Designing a minibinder against a DUF6922 domain-containing protein

Our target is a DUF6922 domain-containing protein from the Microgenomates group, or possibly one domain of it. The site is a largely hydrophobic surface of helices and loops, with some polar and charged side chains.

Here is the target sequence: MAKLPSFLKRYFWDVKFSNLDSKKRSTYIIERLLELGNINALHWVFKKYPQTTIKQIICQSPALSKKTANFWSLILDIPKNQIRCLQPDFQKIHKAIWPY

We start from this 85-residue minibinder: MSEEEKEEGVKELVELLFEVAEEDEEIREELKKILEEHKGKISREFVEELLILAWVVYVEIKDPKISKRFAKYIEYLYKVLKELQ

Here is the predicted structure of the unmutated complex.
């Protein structure tokens, strides 16, 4: 199992941290740390995962806030029209499928 | 955007970062490293590093007045970053 370093435990309060696998749970981990991570957590994310993987997750994620997606689209030079959660009709479709 | 406008926006964010991170030694040390490495030259790399640091600070801000000031400068430097490509 590809474990996470212990300094990241604070960001994953809603699961058993020892059960997190950095390969199998990469989408969840990347989303959480892009949203909430401190500087050390962000350095770890960009060292751990290919930038192409991170970009793809940003483009496809239904879970990133608009604020977070906007910021990282700028940093990683992702055209905003490729980011699902930034599309004008996203909130109508998202609420219909995932009411939470 | 003129060079003077870019420099003013950068200067204002740097000042805000030092002010807000007054008691956060880790943030202050990272900011000092960024400033020393780039020696005040406004480049894409410099603005990117400042924005990432500002984002990290911004996520932790609880005071809505300070949060709005940060968001304003982050948005402004986003425009600067786009012009540096």
């Amino acid at each position: 199992m590809a474990k996470l370093p212990s300094f990241l435990k604070r960001y994953f309060w809603d699961v058993k941290f020892s059960n997190l696998d950095s390969k199998k749970r990469s989408t969840y981990i990347i989303e959480r740390l892009l949203e909430l991570g401190n500087i050390n957590a962000l350095h770890w994310v960009f060292k751990k995962y290919p930038q192409t993987t991170i970009k793809q997750i940003i483009c496809q994620s239904p879970a990133l806030s608009k604020k977070t997606a906007n910021f990282w689209s700028l940093i990683l030079d992702i055209p905003k029209n490729q980011i699902r959660c930034l599309q004008p009709d996203f909130q109508k479709i998202h609420k219909a499928i995932w009411p939470y | 955007m003129s060079e003077e406008e870019k420099e003013e926006g950068v200067k204002e964010l740097v000042e805000l970062l030092f002010e807000v991170a007054e008691e956060d030694e880790e943030i202050r040390e990272e900011l000092k490293k960024i400033l020393e490495e780039h020696k005040g030259k406004i480049s894409r790399e410099f603005v990117e590093e400042l924005l990432i640091l500002a984002w990290v600070v911004y996520v932790e801000i609880k005071d809505p007045k300070i949060s709005k000031r940060f968001a304003k400068y982050i948005e402004y430097l986003y425009k600067v970053l786009k012009e540096l490509q």

All the structures and binding effects we discuss are computed predictions, and none is measured.

At the outset, the binder's third helix does most of the work. Its Trp55 lies against target Lys67, Thr68, Phe71 and Trp72, while its Leu51, Ile52, Val56 and Tyr58 together cover target Asn38, Ile39, Lys67 and Ile75. From the fourth helix, Ile74 and Tyr78 meet target Phe71 and Leu74. Each variant is made from the best design so far and compared with it.

How does predicted affinity change with asparagine in place of Gln85? It holds steady, and we keep glutamine. This last residue of the binder only grazes target Asp77, and the shorter amide makes no lasting contact, so there seems little to lose.

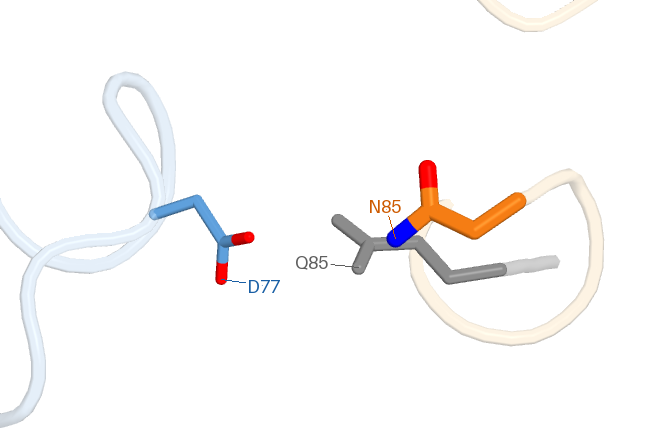
Asparagine (orange) in place of Gln85 (gray), with target Asp77 (blue). Here and below, any dashes link polar atoms that lie close in one sampled model; the discussion ignores those that don't recur across predictions.

Is predicted binding gained or reduced with isoleucine in place of Trp55? It is reduced, so tryptophan stays. Its broad ring spans target Lys67, Thr68, Phe71 and Trp72, whereas the isoleucine variant cannot be placed reliably on the target. We have no new contacts to inspect, but a small branched side chain may be a poor substitute for a flat aromatic face.

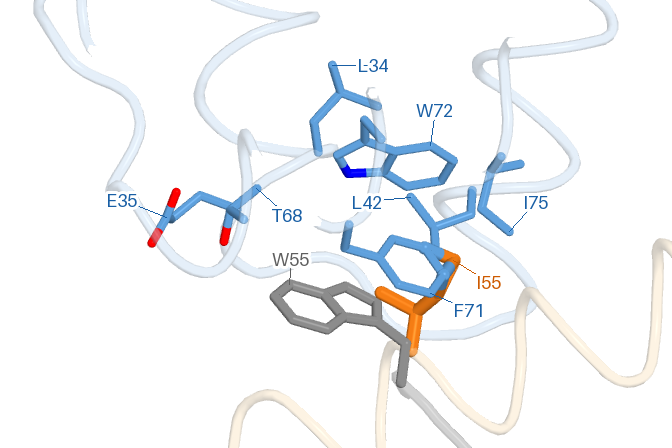
Isoleucine in place of Trp55, with target Thr68, Phe71 and Trp72.

Does arginine in place of Val59 cost us anything in predicted binding? No, it gains binding, and we carry it forward. Valine, on the third helix, has no steady partner. Arginine lies against target Leu36 and hydrogen bonds to the backbone of Leu36 and Gly37, plausibly because its long side chain brings donors within reach of carbonyl oxygens. Binder Glu26 also gains a hydrogen bond to target Asn38, and binder Ile52 and Leu53 pick up target Leu42 and Ile39, respectively.

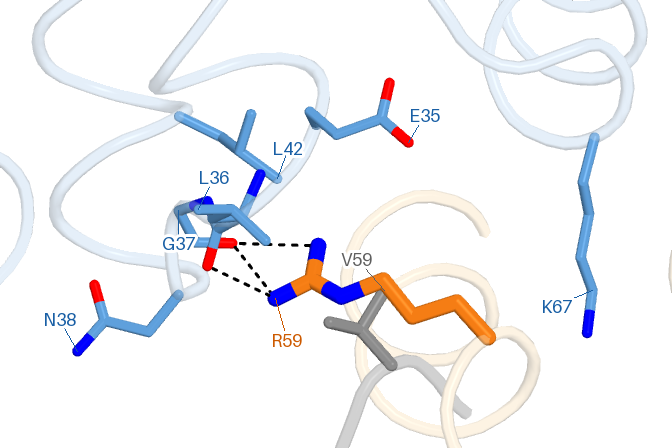
Arginine in place of Val59, with target Glu35, Leu36 and Gly37.

Would you expect leucine in place of Ile61 to destabilise the complex? No, predicted stability stays about the same, and isoleucine remains. Neither isomer makes steady contact with the target from this binder loop.

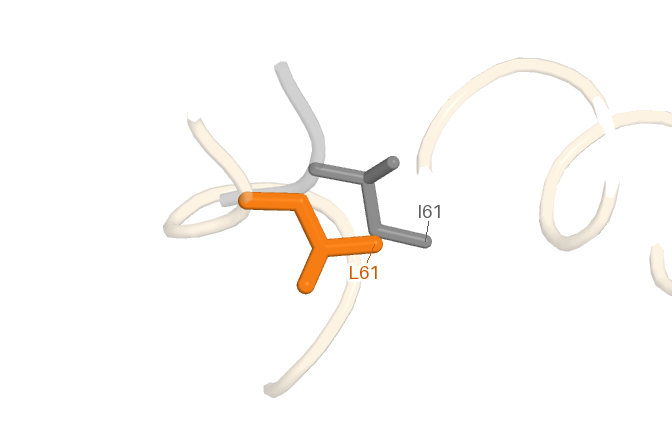
Leucine in place of Ile61, with no target residue near enough to draw.

Suppose the best design so far acquires glutamine in place of Glu30: which way does binding move? Probably nowhere, as the prediction stays flat, and we keep glutamate. Both side chains rest on target Ile39 from the binder's second helix, a contact that apparently needs no charge.

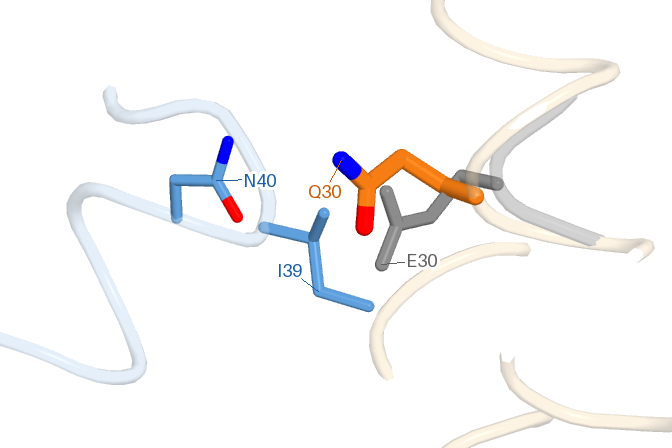
Glutamine in place of Glu30, with target Ile39 and Asn40.

Were the binder to carry glutamine in place of Arg59, how would it fare? It is predicted to do worse, so arginine stays. Glutamine just brushes target Glu35, and the hydrogen bonds to the target backbone disappear, as do the contacts that binder Glu26, Ile52 and Leu53 gained alongside arginine. An amide can donate hydrogen bonds too, but probably lacks the reach or charge needed here.

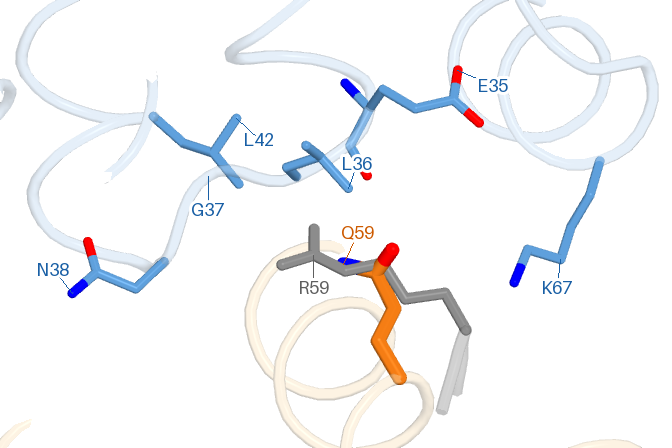
Glutamine in place of Arg59, with target Glu35, Leu36 and Gly37.

What happens to predicted affinity with phenylalanine in place of Trp55? It rises, and we adopt the substitution. The smaller ring keeps target Thr68, Phe71 and Trp72 but gives up Lys67, and binder Leu53 loses target Ile39. Those losses do not explain a gain. Recalling isoleucine, we can infer that this spot suits an aromatic side chain, with a single ring perhaps fitting more comfortably.

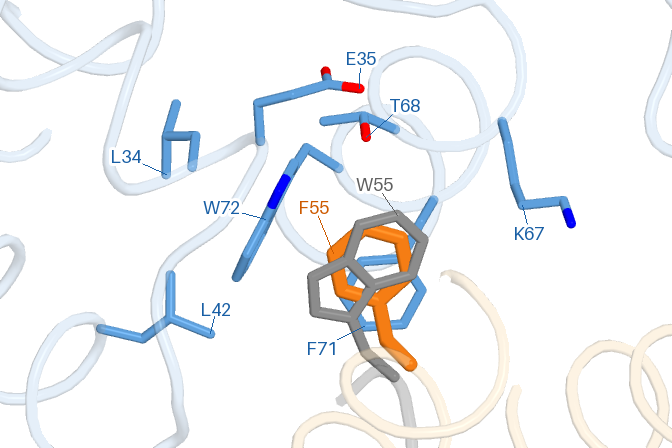
Phenylalanine in place of Trp55, with target Thr68, Phe71 and Trp72.

With lysine in place of Glu48, is modelled binding gained or reduced? It is gained, and lysine goes forward. Glutamate has no steady contact from this third-helix position, while lysine lies along target Ile75 and hydrogen bonds to its backbone. Binder Arg44 also forms a salt bridge with target Asp77, though binder Glu26 loses its bond to target Asn38. Reversing the charge probably suits the neighbourhood of that aspartate.

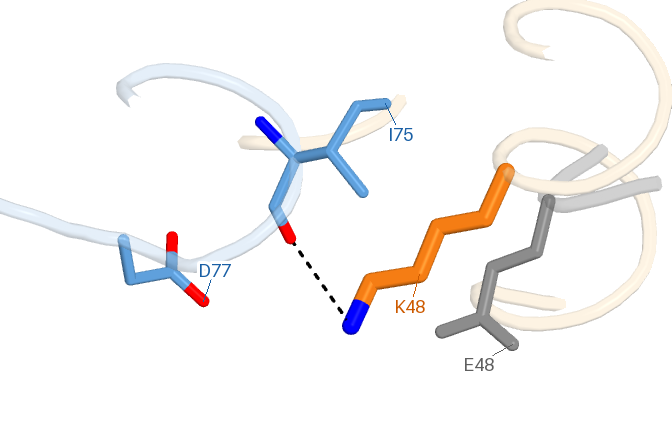
Lysine in place of Glu48, with target Ile75 and Asp77.

Does tyrosine in place of Arg59 cost us anything? Yes, a great deal of predicted binding is lost, and we retain arginine. In the best design so far, it touches target Leu36 and bonds to the backbone of Glu35 and Gly37. Tyrosine leans on target Lys67 instead, and new contacts from binder Glu26 and Val56 to target Ile39 do not compensate. Like valine and glutamine, it misses the backbone bonds, which suggests that they matter.

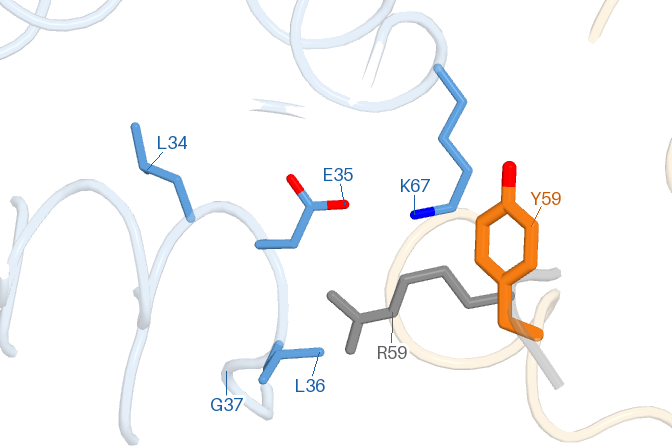
Tyrosine in place of Arg59, with target Glu35, Leu36, Gly37 and Lys67.

Should we expect leucine in place of Ile52 to destabilise the complex? No, computed stability is much the same, and isoleucine stays. Leucine keeps target Ile39 and Trp72 but loses Phe71. Binder Arg44 and Lys48 let go of their partners, while binder Glu26 and Glu49 gain hydrogen bonds to target Asn38 and His43, so the changes may roughly cancel.

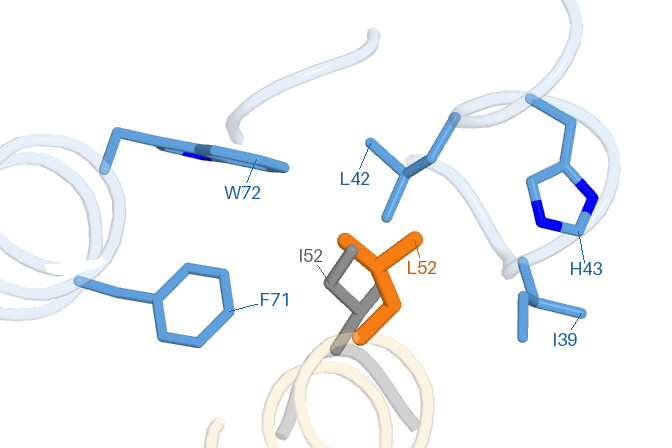
Leucine in place of Ile52, with target Ile39, Phe71 and Trp72.

If we put tyrosine in place of Phe46, in which direction does binding move? Upward, according to the prediction, and we keep tyrosine. Neither ring makes steady contact with the target from this third-helix position. Binder Glu26 newly touches target Ile39, but the contacts offer no clear explanation.

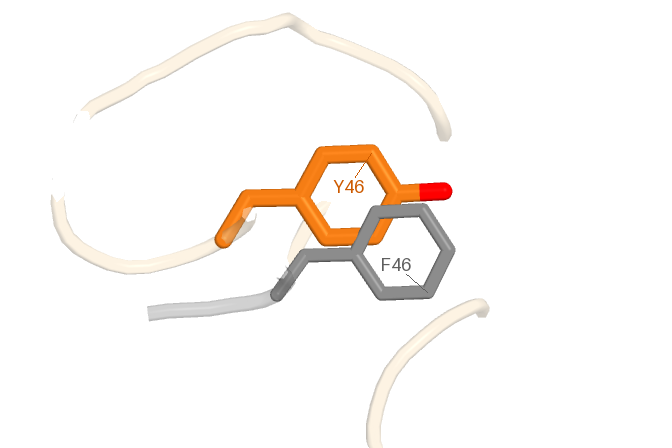
Tyrosine in place of Phe46, with no target residue near enough to draw.

How would the binder fare with glutamate in place of Tyr58 and threonine in place of Tyr78? It is predicted to do better, and both go forward. Where Tyr58 only skims target Lys67, glutamate makes a salt bridge with it. On the fourth helix, threonine keeps target Leu74 but gives up Phe71, and binder Leu81 and Lys82 settle onto Leu74 too. Charge pairing and closer helix packing could each help, but we cannot divide the credit.

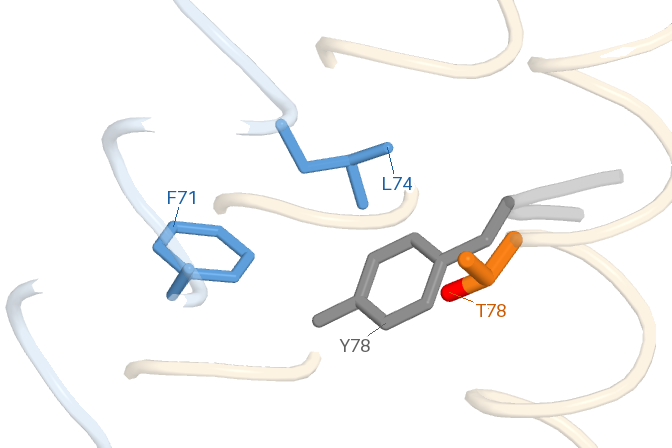
Threonine in place of Tyr78, with target Phe71 and Leu74.

How does predicted affinity respond to tyrosine in place of Leu51 together with glutamate in place of Leu53? It falls sharply, and neither is kept. Tyrosine presses on target Phe71, Leu74 and Ile75, which Leu51 hardly reaches, and binder Ile52 loses target Trp72. Glutamate still meets target Ile39, but sets a charge against a hydrophobic side chain. Crowding, poorly solvated charge or both could be responsible.

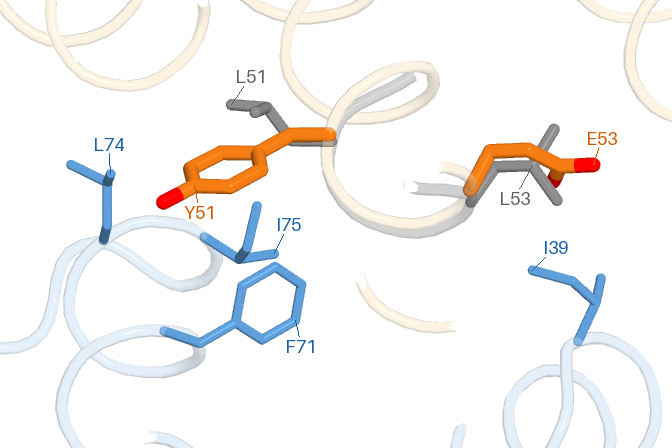
Tyrosine in place of Leu51 and glutamate in place of Leu53, with target Ile39, Phe71, Leu74 and Ile75.

Do we gain or lose predicted binding with threonine in place of Glu26? Neither; it is essentially unchanged, and glutamate remains. Its hydrogen bond, now to target Asn40, gives way to glancing contacts with Ile39 and Asn40. That bond from the second helix appears to contribute little.

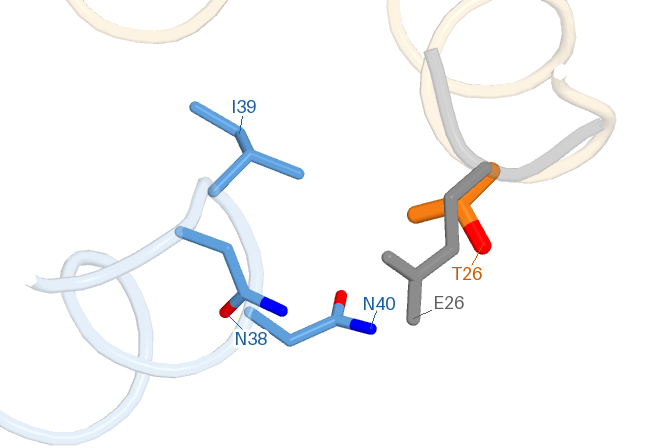
Threonine in place of Glu26, with target Asn38, Ile39 and Asn40.

Is there a cost to aspartate in place of Glu58? No, predicted binding holds, and with no gain we stay with glutamate. Both form the salt bridge to target Lys67, suggesting that the pairing tolerates a shorter side chain.

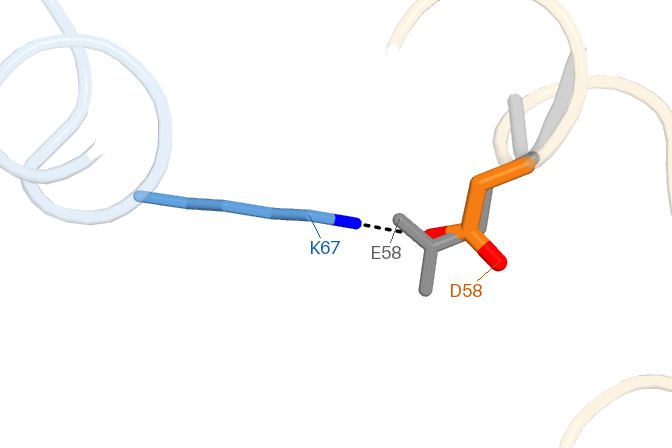
Aspartate in place of Glu58, with target Lys67.

Would you expect glutamine in place of Glu26, with valine in place of Lys48, to destabilise the complex? Yes, the modelled complex is less stable, and we take neither. Glutamine loses the hydrogen bond to target Asn40. Valine scarcely reaches target Ile75, giving up lysine's backbone bond and the salt bridge it now makes with target Asp77. Binder Arg44 also loses Asp77, and binder Glu30 its hydrogen bond to target His43. Since position 26 tolerates threonine, valine is the likelier cause, though it is not tested alone.

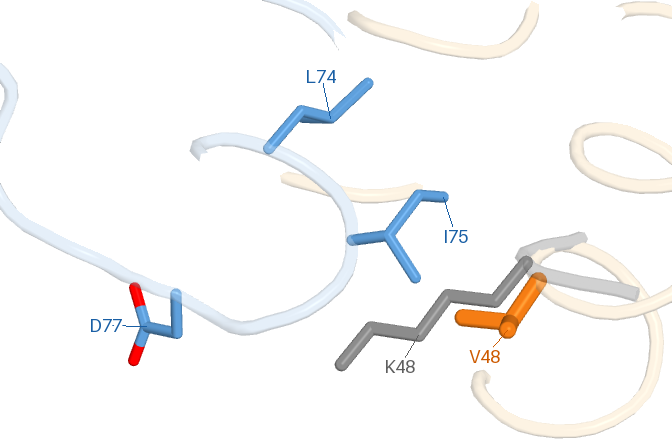
Valine in place of Lys48, with target Leu74, Ile75 and Asp77.

Imagine phenylalanine in place of Val56: where does binding go? Steeply downward in the prediction, so valine stays. Valine sits against target Asn38 and Ile39, and the ring adds Gly37, Leu42 and Trp72. Meanwhile binder Ile52 loses target Trp72, and binder Phe55 trades target Thr68 for Lys67. The extra bulk probably pushes its neighbours out of position, so touching more residues need not mean fitting better.

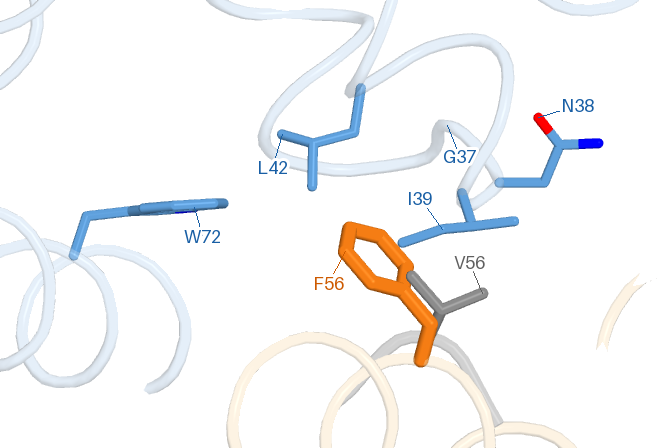
Phenylalanine in place of Val56, with target Asn38, Ile39, Leu42 and Trp72.

Were the binder to carry phenylalanine in place of Leu53, how would it compare with the best design so far? It is predicted to fare worse, and we keep leucine. Both rest on target Ile39, but with the ring, binder Glu30 loses its hydrogen bond to target His43 and binder Lys82 leaves target Leu74. The larger side chain may shift how the whole binder sits.

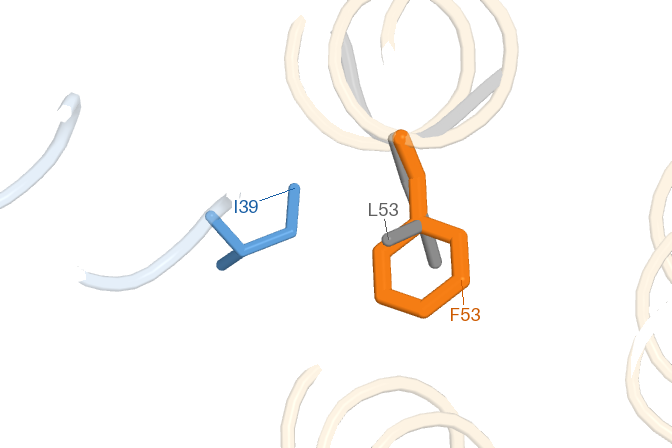
Phenylalanine in place of Leu53, with target Ile39.

The best design overall carries Tyr46, Lys48, Phe55, Glu58, Arg59 and Thr78. It is predicted to bind far better than our starting design, and its interface is modelled with confidence.

Here is its sequence: MSEEEKEEGVKELVELLFEVAEEDEEIREELKKILEEHKGKISREYVKELLILAFVVEREIKDPKISKRFAKYIEYLTKVLKELQ

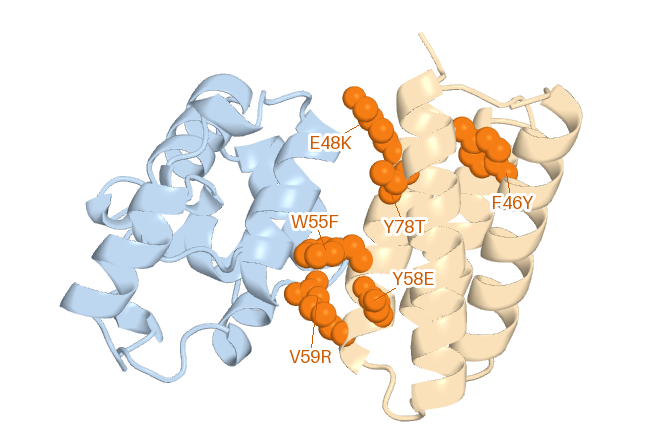
The final complex, with the target pale blue, the binder pale orange and side chains that differ from the start as orange spheres.

So what does this target want from a binder? The predictions favor a closely fitted hydrophobic centre on the third helix: a single aromatic ring at 55 against target Thr68, Phe71 and Trp72, isoleucine or leucine at 52, and modest aliphatic side chains at 53 and 56 against target Ile39. On the fourth helix, Thr78, Leu81 and Lys82 gather around target Leu74.

Around that centre, they favor arginine at 59 for the target backbone from Glu35 to Gly37, positive side chains at 44 and 48 near target Asp77, and either acidic residue at 58 for target Lys67. Tyrosine at 46 is favored for unclear reasons, while binder positions 26, 30, 61 and 85 tolerate the single substitutions tried.

The predictions argue against replacing Arg59, putting isoleucine at 55 or adding bulky rings at 53 or 56. They also disfavor two combinations, tyrosine at 51 with glutamate at 53, and glutamine at 26 with valine at 48.